The starting design is a 70-residue minibinder whose three helices lie against the regulatory protein RecX from Panacibacter.

Target sequence: MKKLYSFGLHKTEVDEILGWLIESNYLNEERFAILFAGGKFRIKKWGRIKIRQALLQHRISNYNINTALNNIDELAYMKTLQRLASVKWQSLKTDTVLVKKMKTTRYLLQKGYERPLIVQTLSILAFP

Starting binder: SEEKEEEKEELRKKRAVVYGELKALVAFVKKMGRSSFSEAQLAAIQAELNALLMFLILNDPKEEEEEEEQ

Co-folded model of the target and the binder:
Amino acid sequence: MKKLYSFGLHKTEVDEILGWLIESNYLNEERFAILFAGGKFRIKKWGRIKIRQALLQHRISNYNINTALNNIDELAYMKTLQRLASVKWQSLKTDTVLVKKMKTTRYLLQKGYERPLIVQTLSILAFP
Amino acid sequence: SEEKEEEKEELRKKRAVVYGELKALVAFVKKMGRSSFSEAQLAAIQAELNALLMFLILNDPKEEEEEEEQ
Repeated sequence: MKKLYSFGLHKTEVDEILGWLIESNYLNEERFAILFAGGKFRIKKWGRIKIRQALLQHRISNYNINTALNNIDELAYMKTLQRLASVKWQSLKTDTVLVKKMKTTRYLLQKGYERPLIVQTLSILAFP
Repeated sequence: SEEKEEEKEELRKKRAVVYGELKALVAFVKKMGRSSFSEAQLAAIQAELNALLMFLILNDPKEEEEEEEQ
């Protein structure tokens, strides 16, 4: 455990507070999951796979995770994926199409987007 | 840029303040107990706890470091 400045908090301390607040009925788990998923999608542009993994680490139930992910607007989700893919693709100016496809796929997988959606999105970029 | 470093420092300071407020509010509700609050007071406490906790979780500097290293 690195010692950080007083404002640099460890994840476990926040998770302990979260757990107590839910157990004591000061927080609603479903509402927390919905706000978390929406926030990570809007602010960090995370895909659903990464959002799910993070909610599991916060010990949110699968039921509430599914509710939270279903609350993400599908049109906004696909538009964000397409924009991220396009921006990353265009940034790879010196790479071949094959290498652009590989690097863009890796980037989007790391952001947590589903591989079938990535494949679909990149097929459009590869056929200008 | 110097503007981005100033923004990062301001966020870091704000996170420290928010964490202090969260800990203080949690300590307060533990000391008083749930039965000490009216329904209106409970709703206000819950809203504040939600806002403080969500700020900390959505602005996690460790996630910023990991994304920058990639």

The binder's first helix rests on target Ile17 and Trp20. Its second runs along a largely hydrophobic surface that includes target Tyr26, Phe32 and Phe36, and its third offers glutamates to target Lys40 and Lys44. All structures and binding effects here are computed, not measured. Each step edits the reference, meaning the best design so far, which at first is the starting design.

## Gln70 to Glu

Does Gln70 to Glu improve recognition of the target? No, predicted recognition is unaffected. The binder's last residue gives up its hydrogen bond and packing with target Gln110 and finds no steady replacement. Chain ends are often mobile, which may explain why this contact counts for little.

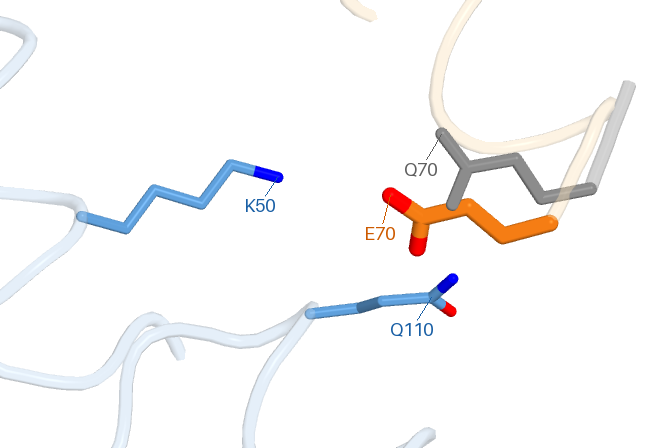
Gln70 to Glu, with the old side chain in gray, the new one in orange, and target Lys50 and Gln110 in blue. In every panel, a dashed line is a polar contact in that particular model; only those that persist from model to model count as bonds in the text.

## Tyr19 to Phe

How does Tyr19 to Phe compare with the reference? It probably matches it. Without its hydroxyl, this first-helix ring trades a hydrogen bond to target Glu13 for packing against His10, Glu13 and Val14. Binder Asp60 also pairs with target Lys11, and binder Pro61 meets target Phe7. Gains and losses seem to balance, and the edit is not kept.

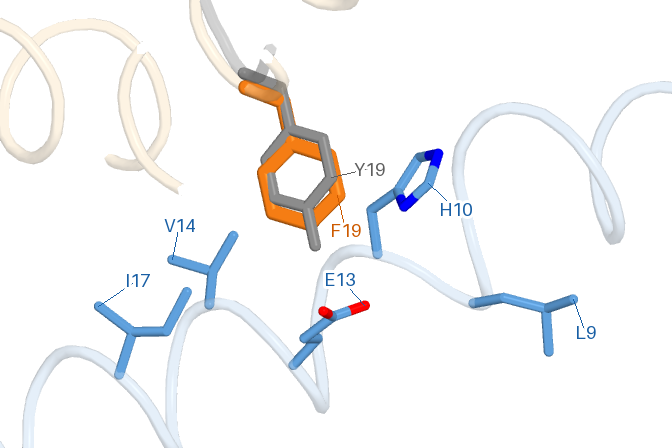
Tyr19 to Phe, with target His10, Glu13, Val14 and Ile17.

## Leu58 to Glu

If we change Leu58 to Glu, does the binder hold on any differently? Yes, it is predicted to lose some hold. This second-helix leucine lies against target Gly39 and Lys40, whereas glutamate only grazes Lys40. Binder Met54 also loses target Leu35, and binder Ile57 loses target Val14. Despite the nearby lysine, nonpolar packing appears more useful here than a negative charge.

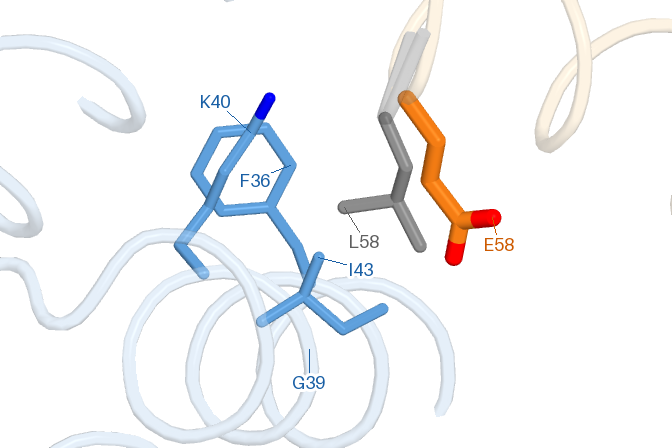
Leu58 to Glu, with target Phe36, Gly39, Lys40 and Ile43.

## Arg12 to Asn

Suppose we change Arg12 to Asn: what happens to binding? Little change is expected. Neither side chain makes lasting contact with the target from this spot in the first helix. A salt bridge appears between binder Asp60 and target Lys11, without evident benefit.

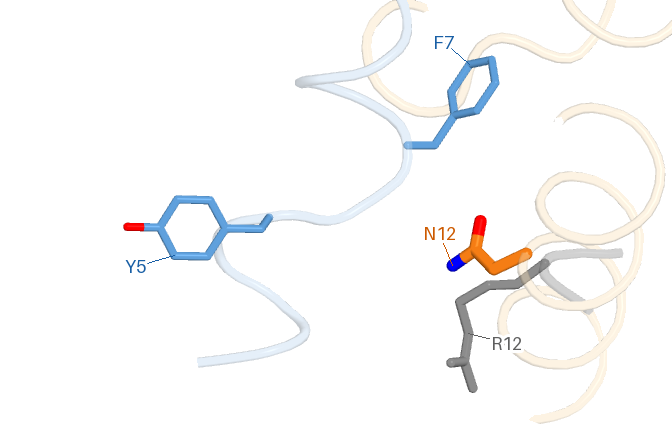
Arg12 to Asn, with target Tyr5 and Phe7.

## Phe37 to Val

Would Phe37 to Val tighten or loosen the grip? Loosen it sharply, the prediction says. The phenylalanine, in the loop after the first helix, only brushes target Tyr26, yet the valine variant cannot be placed reliably on the target. So slight a contact does not explain the loss; the large ring may support the binder's own fold.

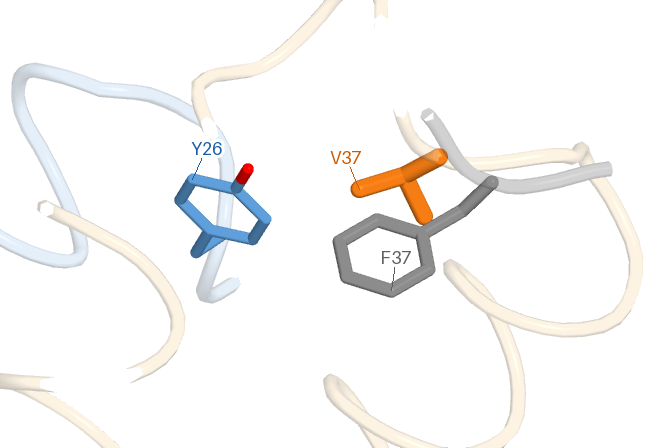
Phe37 to Val, with target Tyr26.

## Ala16 to Val

Is binding enhanced by Ala16 to Val? No, computed binding is essentially unaltered. Neither residue steadily touches the target from this first-helix position, so the added nonpolar bulk apparently has nothing to cover.

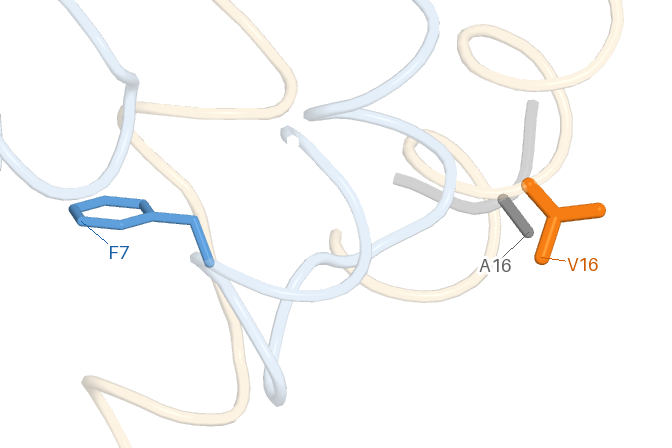
Ala16 to Val, with target Phe7.

## Met54 to Val

Does Met54 to Val improve recognition of the target? No, predicted recognition worsens. Methionine reaches from the second helix to target Phe32 and Leu35, while valine keeps only Phe32. Its shorter, branched side chain probably cannot span the patch, and is also less at home in a helix.

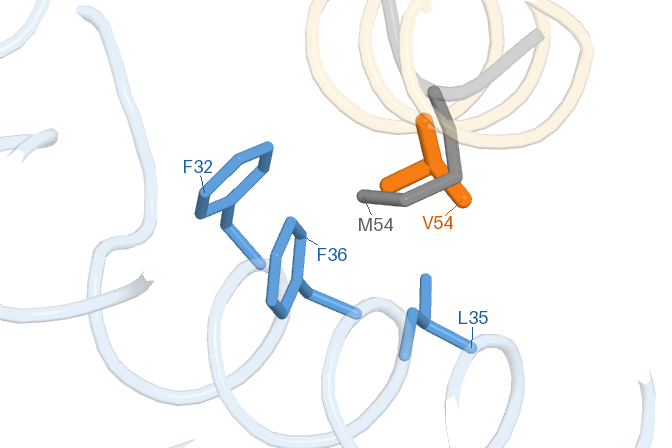
Met54 to Val, with target Phe32, Leu35 and Phe36.

## Gln46 to Met

How does Gln46 to Met fare against the reference? It probably underperforms by a wide margin. This second-helix glutamine hydrogen-bonds to the backbone of target Asn25 and leans on Tyr26. With methionine, no trustworthy bound arrangement emerges. The two are similar in size, which suggests that the polar tip matters.

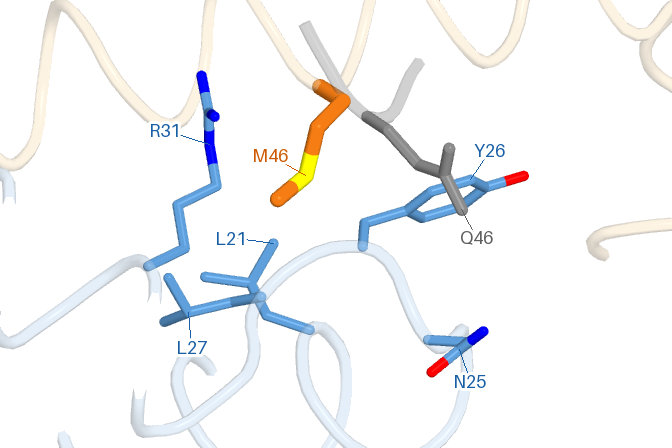
Gln46 to Met, with target Asn25, Tyr26, Leu27 and Arg31.

## Leu53 to Gly

With Leu53 to Gly, does the binder hold on any differently? Yes, its modelled hold is far weaker. Leucine sits against target Leu18 from the middle of the second helix, while the glycine variant has no dependable placement. Removing the side chain likely leaves a hydrophobic gap, and glycine's flexibility may unsettle the helix too.

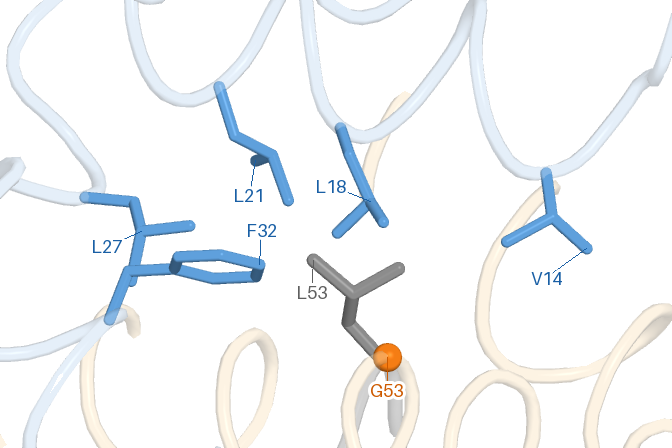
Leu53 to Gly, with target Leu18, Leu21, Leu27 and Phe32.

## Ala16 to Arg

Suppose we change Ala16 to Arg: what becomes of binding? Hardly any change is predicted. Alanine has no steady partner, and even the long arginine merely skims target Phe7. Like valine before it, arginine seems tolerated because the position lies outside the main interface.

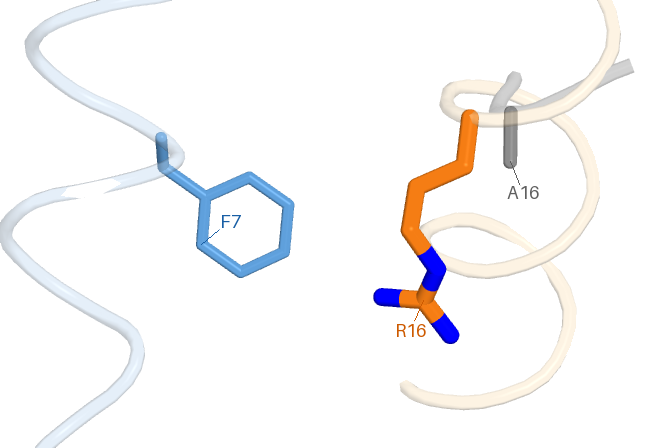
Ala16 to Arg, with target Phe7.

## Ile57 to Arg

Would Ile57 to Arg tighten or loosen the grip? It is expected to loosen it greatly. This second-helix isoleucine nestles among target Val14, Phe32 and Phe36, while its backbone hydrogen-bonds to Lys40. With arginine, where the binder sits becomes uncertain. Burying a charge among these oily side chains is probably too costly.

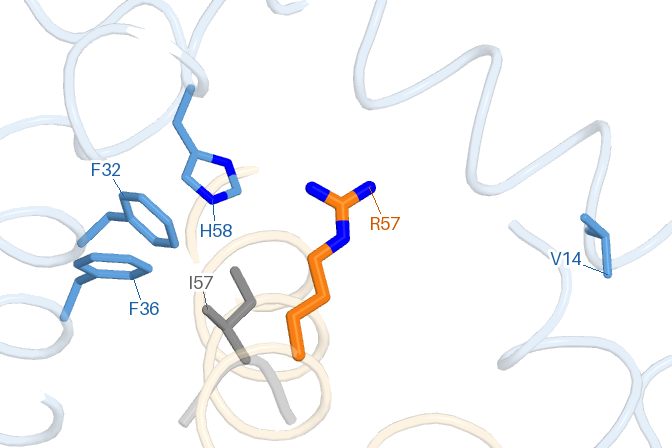
Ile57 to Arg, with target Val14, Phe32 and Phe36.

## Gln46 to His

Is binding enhanced by Gln46 to His? No, predicted binding is diminished. Histidine still rests on target Tyr26, but the hydrogen bond moves from the backbone of Asn25 to that of Tyr26. Keeping a polar group may be why it suffers less than methionine, though its rigid ring seems a poorer fit than glutamine.

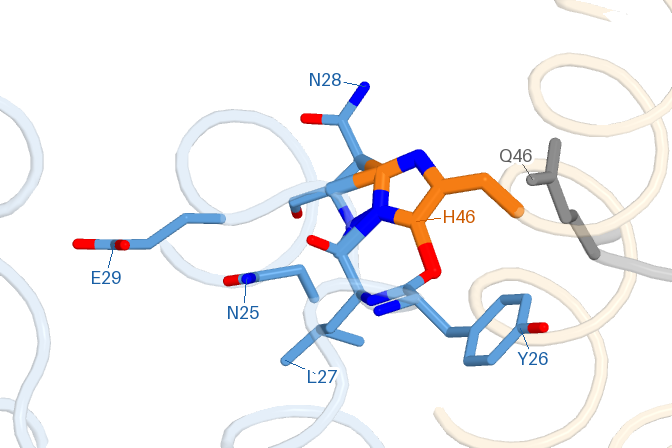
Gln46 to His, with target Asn25, Tyr26 and Leu27.

## Ile57 to Leu

Does Ile57 to Leu improve recognition of the target? Yes, predicted recognition improves. Leucine keeps target Phe32 and Phe36 and the backbone hydrogen bond to Lys40, while letting go of Val14. The contacts alone do not explain the gain; leucine may fit the rings better or favor the helix. This design becomes the reference.

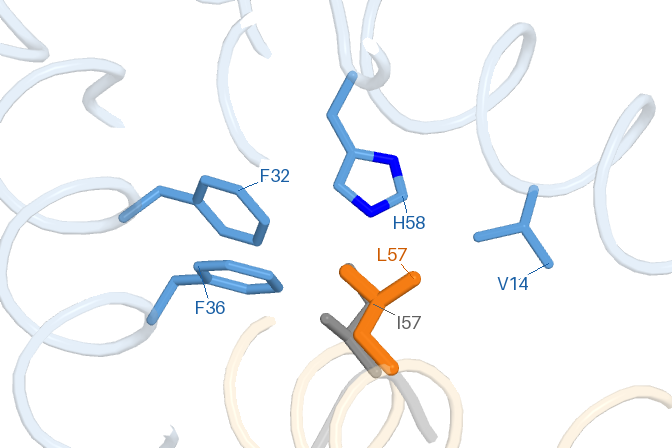
Ile57 to Leu, with target Val14, Phe32 and Phe36.

## Glu63 to Lys

How does Glu63 to Lys measure up to the reference? It probably falls far short. This third-helix glutamate forms a salt bridge with target Lys40 and lies against Trp46, whereas lysine finds no stable partner. The binder shifts, and its Glu64 loses a salt bridge to target Lys44. Repulsion from the target's lysines is a likely cause.

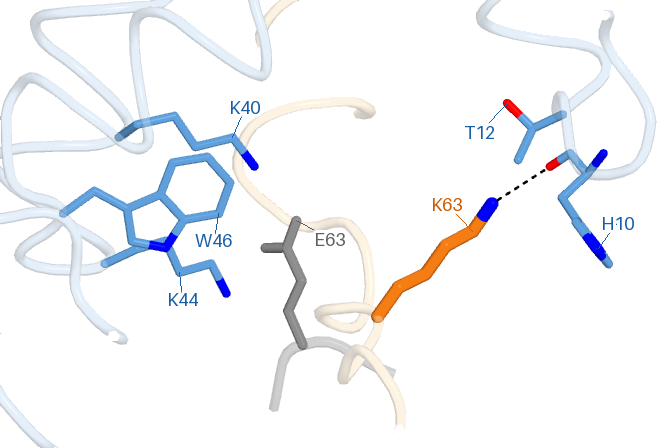
Glu63 to Lys, with target Lys40, Lys44 and Trp46.

## Met54 to Thr

If we change Met54 to Thr, does the binder hold on any differently? Yes, its computed hold weakens. In the current reference, methionine covers target Phe32, Leu35 and Phe36, and threonine stays in touch with none. As with valine, a short, branched side chain appears to lack the reach.

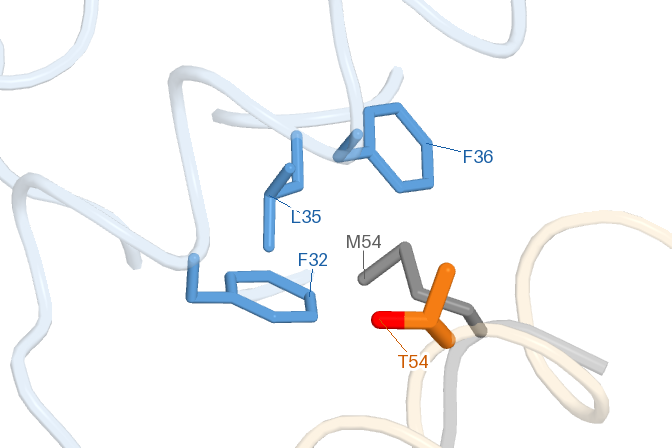
Met54 to Thr, with target Phe32, Leu35 and Phe36.

## Tyr19 to Phe and Leu56 to Trp

Suppose Tyr19 to Phe and Leu56 to Trp come together: what happens to binding? It is predicted to improve. At binder position 19, the ring loses target His10 and its hydrogen bond to Glu13, stays against Glu13 and Val14, and adds Ile17. In the second helix, tryptophan settles onto target Val14, which leucine hardly reaches. Elsewhere, binder Lys23 and Glu67 gain salt bridges to target Glu13 and Lys111 respectively, and binder Leu58 meets target Ile43.

The two rings may cover the nonpolar surface around Val14 more fully. Phe19 alone is neutral in an earlier reference, but Trp56 is untested alone, so the credit stays with the pair. Both edits enter the reference.

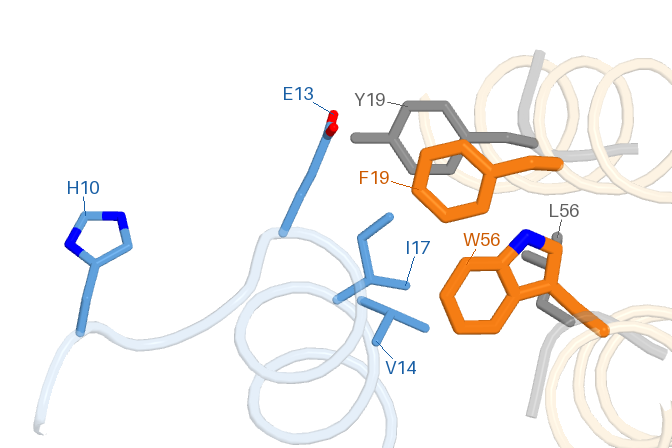
Tyr19 to Phe and Leu56 to Trp, with target His10, Glu13, Val14 and Ile17.

## Gln46 to Asp

Would Gln46 to Asp tighten or loosen the grip? Tighten it, by prediction. Aspartate exchanges glutamine's contacts with target Asn25 and Tyr26 for a salt bridge to Arg31. Target Tyr26 meanwhile gains packing from binder Phe37 and Leu42 and a hydrogen bond with the backbone of binder Val29. Binder Arg34, Leu58 and Glu67 lose their links to target Ser24, Ile43 and Lys111 respectively. The charge pair, which methionine and histidine cannot offer, plausibly combines with the snugger setting of Tyr26 to outweigh those losses. The edit is kept.

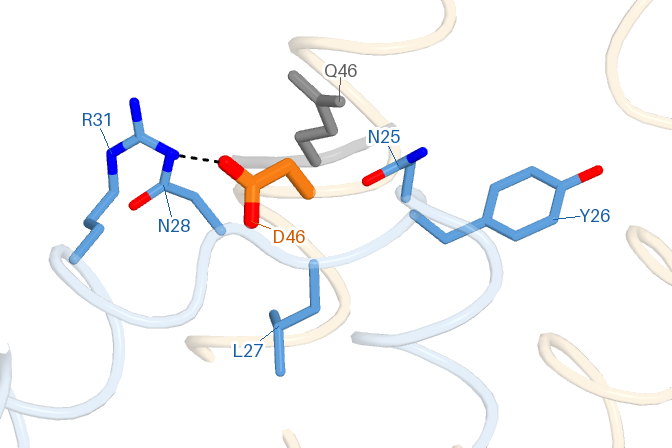
Gln46 to Asp, with target Asn25, Tyr26 and Arg31.

## What this target wants

The best design carries Tyr19 to Phe, Gln46 to Asp, Leu56 to Trp and Ile57 to Leu. It is predicted to bind far better than the start, and its interface is modelled with confidence.

Final binder: SEEKEEEKEELRKKRAVVFGELKALVAFVKKMGRSSFSEAQLAAIDAELNALLMFWLLNDPKEEEEEEEQ

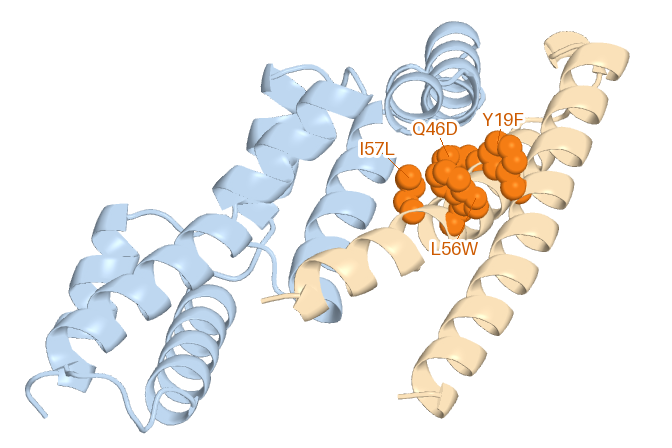
The whole final complex, with the target in pale blue, the binder in pale orange, and side chains that differ from the start as orange spheres.

The predictions favor a hydrophobic face on the binder's second helix: Leu53, a long side chain such as Met54, Leu57 against target Phe32 and Phe36, and Leu58 over target Gly39 and Lys40. Around it, they favor the binder's aromatic pair Phe19 and Trp56 at target Val14, and negative charges at binder positions 46 and 63, facing target Arg31 and Lys40. Binder Phe37 is worth keeping beside target Tyr26, while binder positions 12, 16 and 70 tolerate the edits tried.

Within the binder, the predictions argue against glycine at 53, short branched residues at 37 or 54, arginine at 57, glutamate at 58, methionine or histidine at 46, and a positive charge at 63.